The target is a Crp/Fnr family transcriptional regulator from Fusobacterium, and the binder is a nanobody. Residues are numbered sequentially along each chain shown.

Target sequence: MKEKIEFLKRLPLFFNLNDEEILKVLKFFNGYEKKFSKNNFVFEIGKPIDKIGIILSGEINIIKEDYWGNRNILNKFVKGNIFGEVFAISKSLPLNIAVETSCETTILFLDFSNFSLNSTCIDIEINKFLSNIFAISLKKNILLTEKIEHITKKSIREKILSYLSTMALKKNSNNFDIPFDRQELADYLSVERSALSRELSSMKKDGIIDYKKNNFILHK
Starting nanobody: QVQLQESGGGLVQAGGSLRLSCAASGSSVSDLTVGWYRQAPGKQRELVAVIADGLTQYADSVKGRFTISRDNAKNTVYLQMDSLRPEDTAVYYCNAFSTRGDDGDYWGQGTQVTVSS

Folding the sequences together gives this model.
């Protein structure tokens, strides 16, 4: 329990909460841990999601099945990430969404089945916790909007420039590291790794950028 | 692989100030949850402060005296320690983890802070 609280205090979901407040939040939402083997469903298609999951160790995939039965990974989440909050809080039914482990995974669940945003007289520590969920949700929305901006560009060069421009603005620098290796950047921009590499080389040759590994320098 | 290098420790009189630095390489600090821990002789390691996404958390014992901050351009996290007390004497460790898929939990080697009365 003490080690769990120390880990939780590192997560933005529990920022501005002390040990006692965290324990009250866990009690209020009937917090419990569950261990999953590789390739186990945490949440199955066709069932309501009424819990928030906090990944204590391991990894999960958010999977969507389309009309024709094709399965696609929408997101991957690891230690420290939360999932399920969209459906658990909004009470919306997931549309062909499942959650599956990709390795041995331990998850702390918080039960929202008896909680409503229309509830009155919520304690201060629950309000702090909900405010943190709100902040996390806004950050996820911003990041998704940025990704959409990049991937909707017409050319690979435009996608790369859109991403690098955003990074330069965020870091207030023309010289910065990105949080992706080449395969991850290609996946993020929805392009082939080989096409990404060729385009980066072309952009370097054209004098638009320099790069080494994950470091980029933008030229005017 | 994230690597962390602490600096700024030393000997200081009670009531004084020190600033610790944690320089990161291998990943941007803007993508990490970065924290400071300390371990006094004979005691368990304890959280001092943590920063992620512009939000912060502090141990009750240091709130109001210590300030954690981040400089993205230098890829460095700082711990400003003011109004130091003898009980703040410890080895201070920088810690980081990423929630972006390479989920390692990374530790620096530590820097000694000694507060004399």
């Amino acid at each position: 329990m003490k080690e769990k609280i120390e880990f939780l205090k590192r997560l933005p979901l529990f920022f501005n909460l002390n040990d006692e407040e965290i324990l009250k939040v866990l009690k209020f939402f009937n917090g419990y841990e569950k261990k999953f083997s590789k390739n186990n469903f945490v949440f199955e298609i066709g069932k309501p999601i009424d819990k928030i999951g906090i990944i204590l160790s391991g990894e999960i995939n958010i999977i969507k099945e389309d009309y024709w039965g094709n399965r696609n990974i929408l997101n991957k989440f690891v230690k420290g990430n939360i999932f399920g909050e969209v459906f658990a809080i909004s009470k919306s039914l997931p549309l062909n969404i499942a959650v599956e482990t990709s390795c041995e995974t331990t998850i702390l669940f918080l039960d929202f089945s008896n909680f409503s945003l229309n509830s009155t007289c919520i304690d201060i520590e629950i309000n702090k916790f909900l405010s943190n969920i709100f902040a996390i949700s806004l950050k996820k929305n911003i990041l998704l909007t940025e990704k959409i901006e990049h991937i909707t560009k017409k050319s690979i060069r435009e996608k790369i420039l859109s991403y690098l421009s955003t990074m330069a603005l965020k870091k207030n620098s023309n010289n910065f590291d990105i949080p992706f290796d080449r395969q991850e950047l290609a996946d993020y921009l929805s392009v082939e790794r080989s096409a990404l590499s060729r385009e980066l080389s072309s952009m370097k040759k054209d004098g638009i950028i320099d790069y080494k590994k994950n470091n980029f320098i933008l030229h005017k | 692989q994230v690597q962390l290098q602490e600096s700024g420790g030393g000997l200081v009189q009670a009531g004084g100030s020190l600033r610790l630095s944690c320089a990161a390489s291998g990943s941007s600090v803007s993508d990490l949850t970065v924290g400071w821990y300390r371990q006094a002789p004979g005691k368990q390691r304890e959280l001092v402060a943590v920063i992620a996404d512009g939000l912060t958390q502090y141990a009750d014992s240091v709130k109001g005296r210590f300030t954690i901050s981040r400089d993205n351009a230098k890829n460095t996290v700082y711990l400003q320690m003011d109004s130091l007390r003898p009980e703040d004497t410890a080895v201070y460790y920088c810690n980081a983890f990423s929630t972006r898929g390479d989920d390692g939990d990374y530790w620096g080697q530590g820097t000694q802070v000694t507060v004399s009365s």

Both the structures and the outcomes here are computed, not measured: they are what a structure prediction model leads us to expect, and real binding may differ.

## Trial 1: positions 50, 100 and 103

The first trial combines p.Val50Trp + p.Arg100Met + p.Asp103Gln. In the starting design, Val50 in CDR2 packs against the target's Arg10 and Phe15. The other two residues sit in CDR3 and make only loose contacts: Arg100 with target Val78 and Pro179, Asp103 with target Gly58 and Lys79.

The triple mutant ranks worse than the starting design, which remains the current lead. The model finds no reliable placement for the variant, so its new contacts can't be read. With three mutations made at once, the drop can't be assigned to any one of them.

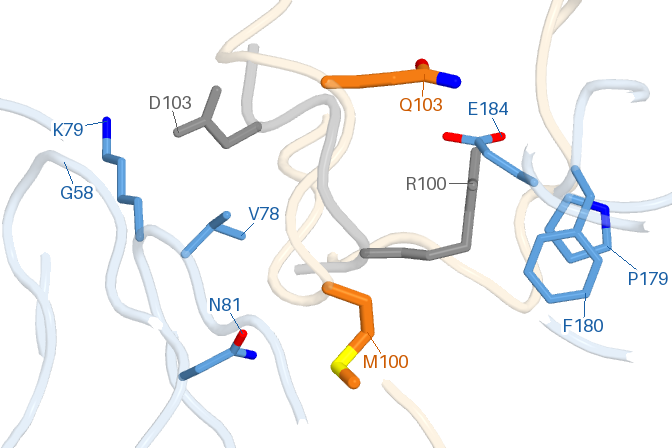
Close-up of p.Arg100Met and p.Asp103Gln, with the variant laid onto the earlier design's pose, near target residues including Lys79, Pro179 and Phe180; old side chains are gray, new ones orange and target residues blue. Dashes in these pictures mark polar contacts in a single prediction; some don't hold up in repeat predictions, and the text doesn't count them.

## Trial 2: position 95

The mutation is p.Asn95His, at the start of CDR3. Asn95 hydrogen-bonds to the target's Arg10.

This change is predicted to destabilize the complex, and the current lead stays as it was. No trustworthy pose emerges for the histidine version, so the fate of the Arg10 contact is unknown. One plausible reason is that histidine is bulkier than asparagine and can carry a positive charge, which would sit poorly beside an arginine.

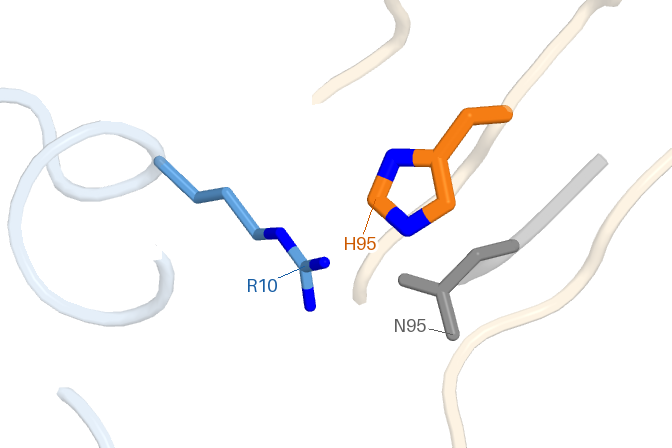
Close-up of p.Asn95His beside target Arg10.

## Trial 3: position 98

Here the mutation is p.Ser98Phe, in CDR3. Ser98 is a small polar residue that only grazes target Val78 and Lys79.

The variant underperforms in silico and is not carried forward. Its position on the target is too uncertain to describe. A large aromatic ring in place of a small side chain may simply be too big for this spot.

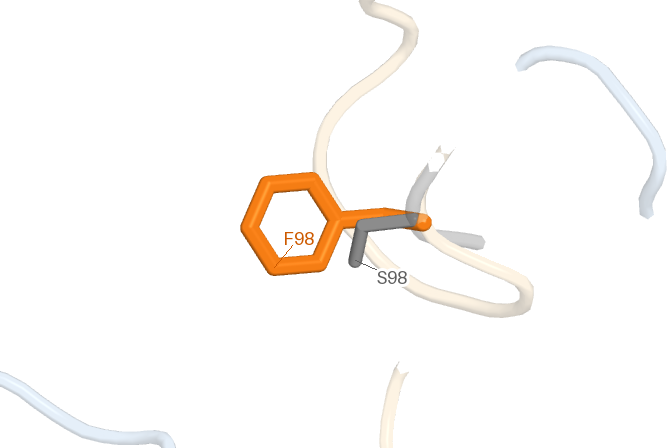
Close-up of p.Ser98Phe, with the variant laid onto the earlier design's pose; no target residue is close enough to be drawn.

## Trial 4: position 101

The mutation is p.Gly101Thr, further along CDR3. Gly101 has no side chain, and it lies only loosely against target Val78.

The threonine version is predicted to boost binding and becomes the current lead. Thr101 still makes just a light contact with Val78, so the contacts don't explain the gain. Threonine is less flexible than glycine, and a steadier loop is one possibility.

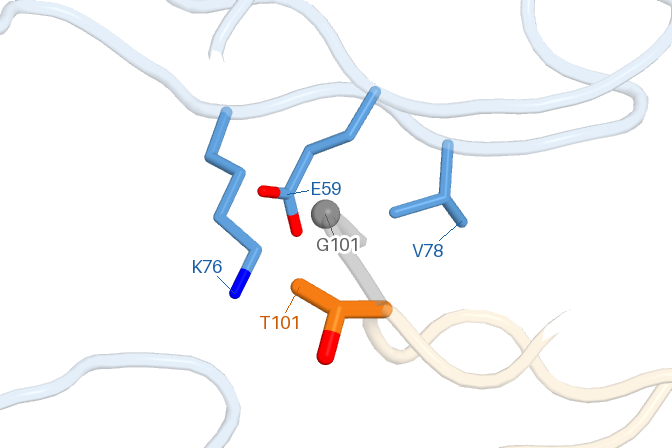
Close-up of p.Gly101Thr near target Glu59, Lys76 and Val78.

## Trial 5: position 97

Now p.Phe97Tyr is tried on the threonine-bearing lead. Phe97, in CDR3, packs against target Arg10 and Lys79.

The mutation ranks worse, so phenylalanine stays. Tyr97 still packs on Arg10, and its side chain gains a hydrogen bond to the backbone of Lys79, while the binder's Thr99 now packs on target Gly80. Other contacts disappear: Val50 and Asn95 both lose Arg10, and Ala52 loses Pro12. The single added hydroxyl probably doesn't repay those losses.

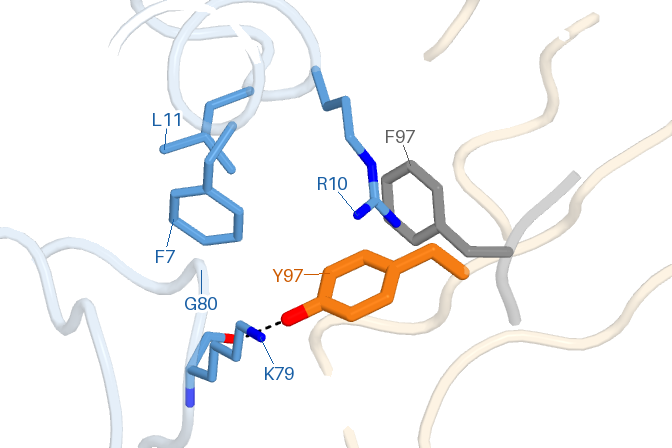
Close-up of p.Phe97Tyr near target Arg10, Lys79 and Gly80.

## Trial 6: position 98 again

This trial returns to Ser98 with p.Ser98Asp. As before, the serine only brushes target Val78 and Lys79.

The aspartate is predicted to diminish binding, and the current lead is kept. Asp98 makes no lasting contact with the target, even though a negative charge might be expected to suit nearby Lys79. Elsewhere, Val50 no longer packs on Arg10, Ala52 no longer packs on Pro12, and the binder's Asp105 loses its salt bridge with Lys79. The contacts show what is lost, but not why.

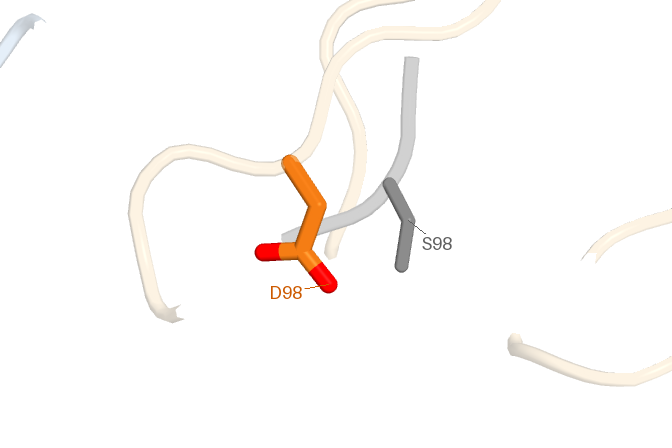
Close-up of p.Ser98Asp; no target residue is close enough to be drawn.

## Trial 7: position 105

The mutation is p.Asp105Leu, near the end of CDR3. Asp105 forms salt bridges with two basic target residues, Arg10 and Lys79.

The leucine variant ranks far worse and is dropped. The model gives no dependable pose for it. The likely reason is charge: leucine can't pair with either basic residue.

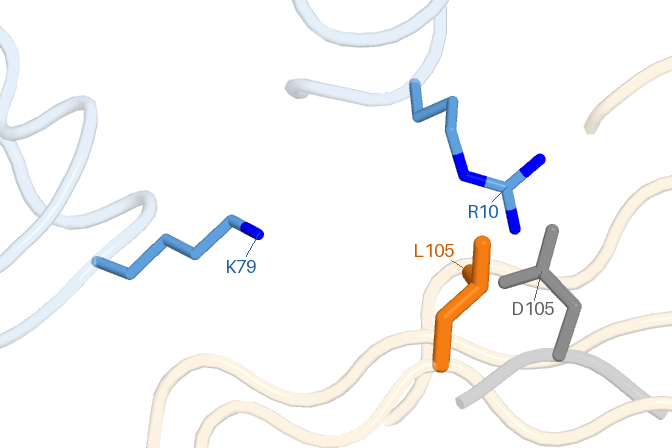
Close-up of p.Asp105Leu beside target Arg10 and Lys79.

## Trial 8: position 57

The next mutation is p.Gln57Val, in CDR2. In the current lead, Gln57 packs on the target's Phe15.

Valine is predicted to destabilize the complex strongly, so glutamine remains. Once more, the binding pose can't be trusted. Valine is shorter and has no polar group to offer the target, which may be what hurts.

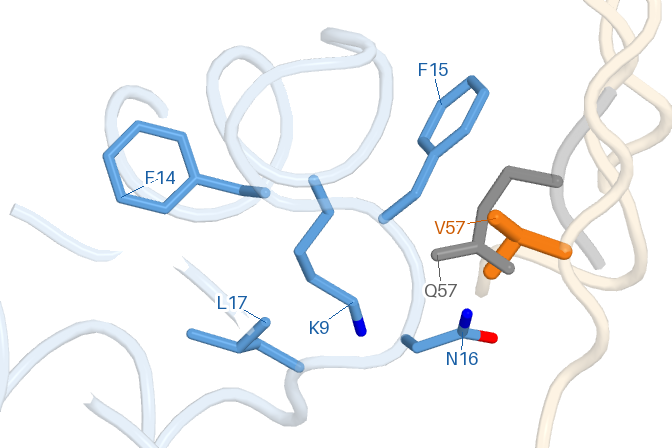
Close-up of p.Gln57Val near target Lys9, Phe15 and Leu17.

## Trial 9: position 97, a smaller side chain

p.Phe97Val replaces the aromatic residue that packs on target Arg10 and Lys79.

It falls far behind the current lead in silico, which therefore doesn't change. No confident arrangement is available to show what Val97 touches. Valine is still hydrophobic but much smaller and not aromatic, so it probably can't cover the same surface.

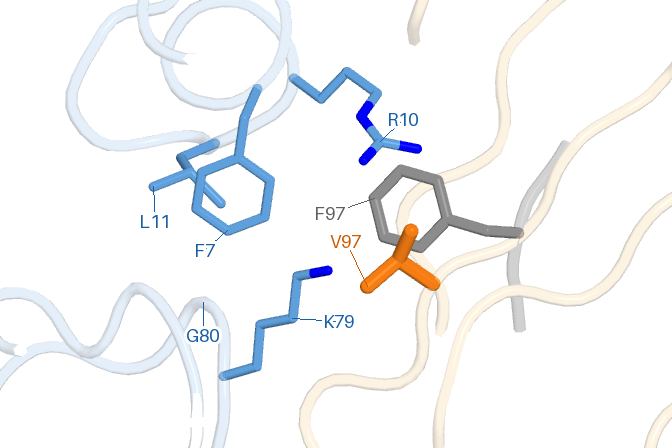
Close-up of p.Phe97Val near target Phe7, Arg10 and Lys79.

## Trial 10: position 97, a charged side chain

With p.Phe97Asp, the same phenylalanine, packed on Arg10 and Lys79, gives way to an acid.

The predicted loss is again large, and the mutation is not kept. The model can't place this variant with any certainty. Two basic neighbors might seem to invite a negative charge, but the result suggests that aromatic bulk matters more here.

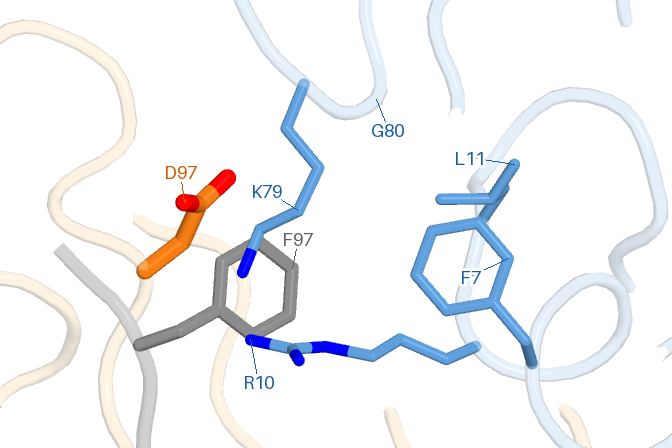
Close-up of p.Phe97Asp near target Arg10, Lys79 and Gly80.

## Trial 11: position 57, a large aromatic

p.Gln57Trp puts a much bigger side chain where Gln57 packs on target Phe15.

The variant ranks worse, and the current lead holds. Trp57 still packs on Phe15 and reaches Lys9 as well, so more packing alone doesn't bring a better rank. Its bulk may be a poor fit at this position.

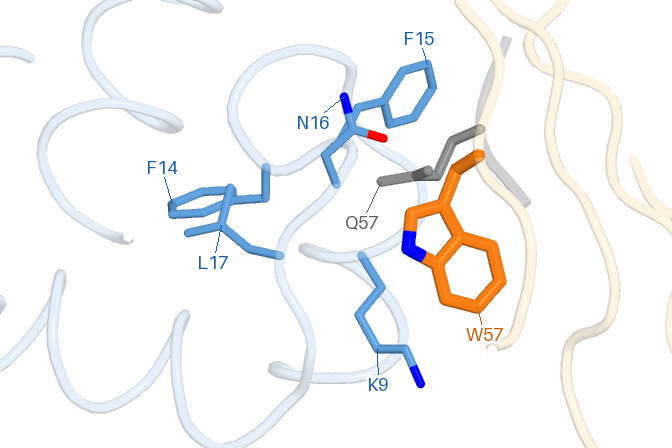
Close-up of p.Gln57Trp near target Lys9, Phe14 and Phe15.

## Trial 12: position 57, a shorter amide

p.Gln57Asn keeps the amide group but shortens the side chain. The residue being replaced still packs on target Phe15.

Asparagine outperforms glutamine in silico, and the design carrying it is the new current lead. Asn57 keeps the packing on Phe15, and its side chain now hydrogen-bonds to the backbone of target Lys9 and Asn16. A compact polar group seems to suit this site.

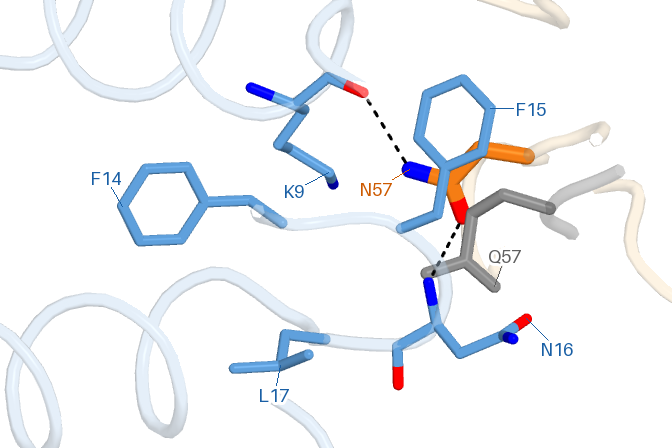
Close-up of p.Gln57Asn near target Lys9, Phe15 and Asn16.

## Trial 13: position 105 without the charge

p.Asp105Asn removes the charge of Asp105 while hardly changing its size. The aspartate forms salt bridges with target Arg10 and Lys79.

The mutation is predicted to weaken the complex, so the aspartate stays. Asn105 makes only slight contact with Arg10, and both salt bridges are gone. Nearby, the binder's Ala52 moves its packing from Pro12 to Phe15. With size nearly constant, the missing charge is the likely cause.

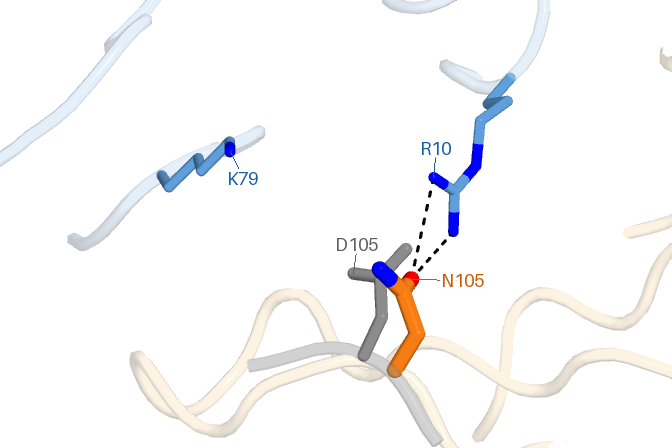
Close-up of p.Asp105Asn beside target Arg10 and Lys79.

## Trial 14: position 102

The mutation is p.Asp102Gly, in CDR3. Asp102 lies loosely near target Gly58, Val78 and Lys79, without a salt bridge.

Glycine is predicted to stabilize the complex, and it joins the current lead. Gly102 keeps the light contacts with Val78 and Lys79 but not the one with Gly58. Nothing in these contacts accounts for the improvement, though an acid with no salt bridge to the target may cost little to remove.

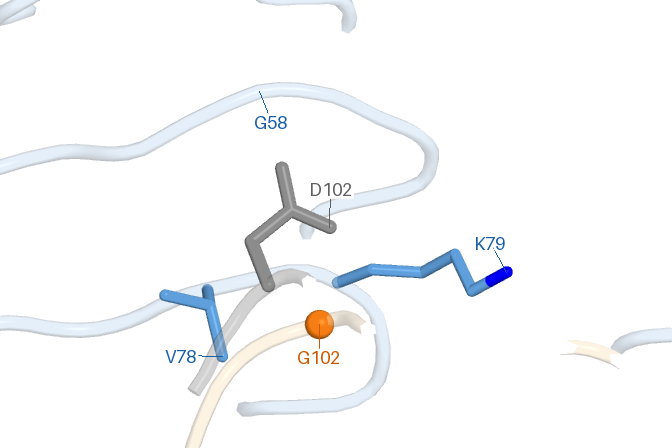
Close-up of p.Asp102Gly near target Gly58, Val78 and Lys79.

## Trial 15: position 100

p.Arg100Trp is tried on its own. Arg100, in CDR3, makes faint contacts with target Val78, Pro179 and Phe180.

The variant ranks far worse and is set aside. The nanobody shifts on the target, and Trp100 packs on Ile136, Lys139 and Leu143. Leu47 and Asn57 now pack on Lys9, but Ala52 loses Pro12, Asn57 loses its hydrogen bond to the backbone of Asn16, and Phe97 loses Phe7. The shift also brings the binder's Glu46 close to the target's Glu6, and that repulsion may contribute to the drop.

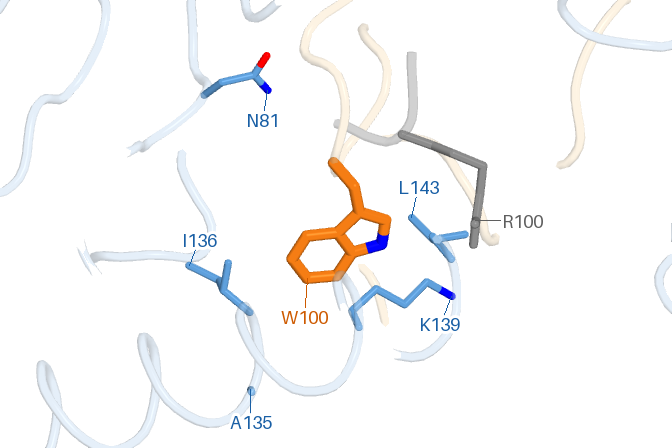
Close-up of p.Arg100Trp, with the old binder laid onto the new pose, near target Ile136, Lys139 and Leu143.

## Trial 16: positions 30, 55 and 100

This trial combines p.Ser30Asp + p.Leu55Gly + p.Arg100Trp. Ser30, in CDR1, has no steady contact with the target. Leu55, in CDR2, packs on target Phe15, and Arg100 lies loosely near Val78, Pro179 and Phe180.

Together the three are predicted to boost binding, and all are carried forward. The pose shifts again, but Trp100 now packs on Leu143, Pro179 and Phe180. Asp30 forms a salt bridge with target Lys171, as does the binder's Asp31, while Gly55 barely meets Phe15. The backbones of Gly26 and Leu47 gain hydrogen bonds to Asn214 and Glu6. In exchange, Val50 loses Phe15, Ala52 loses Pro12, and Asn57 loses the Asn16 backbone. Since tryptophan alone ranks far worse, its partners probably matter, but nothing separates the effect of Asp30 from that of Gly55.

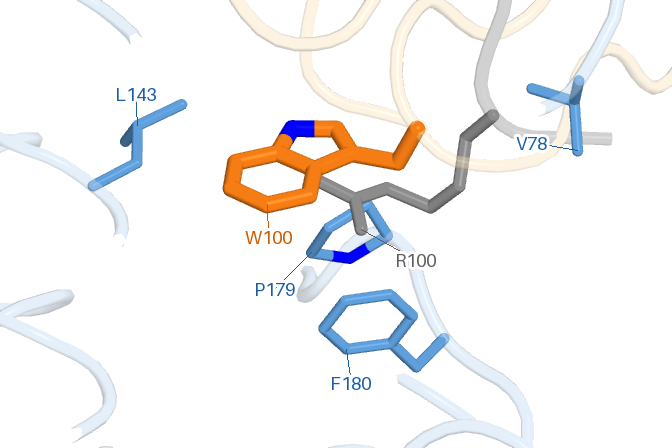
Close-up of p.Arg100Trp in the triple mutant, near target Leu143, Pro179 and Phe180.

## The overall best

The design from trial 16 is the overall best and ranks far better than the starting nanobody. It carries p.Ser30Asp, p.Leu55Gly, p.Gln57Asn, p.Arg100Trp, p.Gly101Thr and p.Asp102Gly.

Final nanobody: QVQLQESGGGLVQAGGSLRLSCAASGSSVDDLTVGWYRQAPGKQRELVAVIADGGTNYADSVKGRFTISRDNAKNTVYLQMDSLRPEDTAVYYCNAFSTWTGDGDYWGQGTQVTVSS

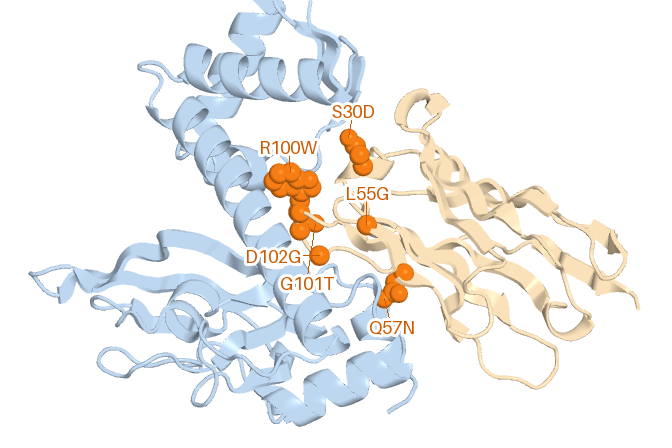
The whole final complex, with the target pale blue, the binder pale orange and the side chains that differ from the start shown as orange spheres.

## What this target wants from a binder

The predictions favor a negative charge at position 105, facing target Arg10 and Lys79: asparagine ranks worse there and leucine far worse. Position 97 favors phenylalanine over the same two residues. Tyrosine ranks worse, and valine and aspartate fall much further.

Position 57 favors a compact amide that can pack on Phe15 and reach the target's backbone. Asparagine ranks above glutamine, while tryptophan and valine both do worse. Asn95, which hydrogen-bonds to Arg10, is best left alone on present evidence, though only histidine was tried. Ser98 also looks worth keeping, since both a large aromatic and an acid rank worse.

In CDR3, threonine at 101 and glycine at 102 are favored, for reasons the contacts don't reveal. Tryptophan at 100 is favored only alongside Asp30 and Gly55. Acids at 30 and 31 pair with Lys171 in the final model, and Asp53 pairs with Lys139, but none of these was tested alone.

What to avoid is clearest around Arg10 and Lys79: losing the acid at 105 or the aromatic at 97. It also seems wise to keep the binder's acids away from the target's own, such as Glu6.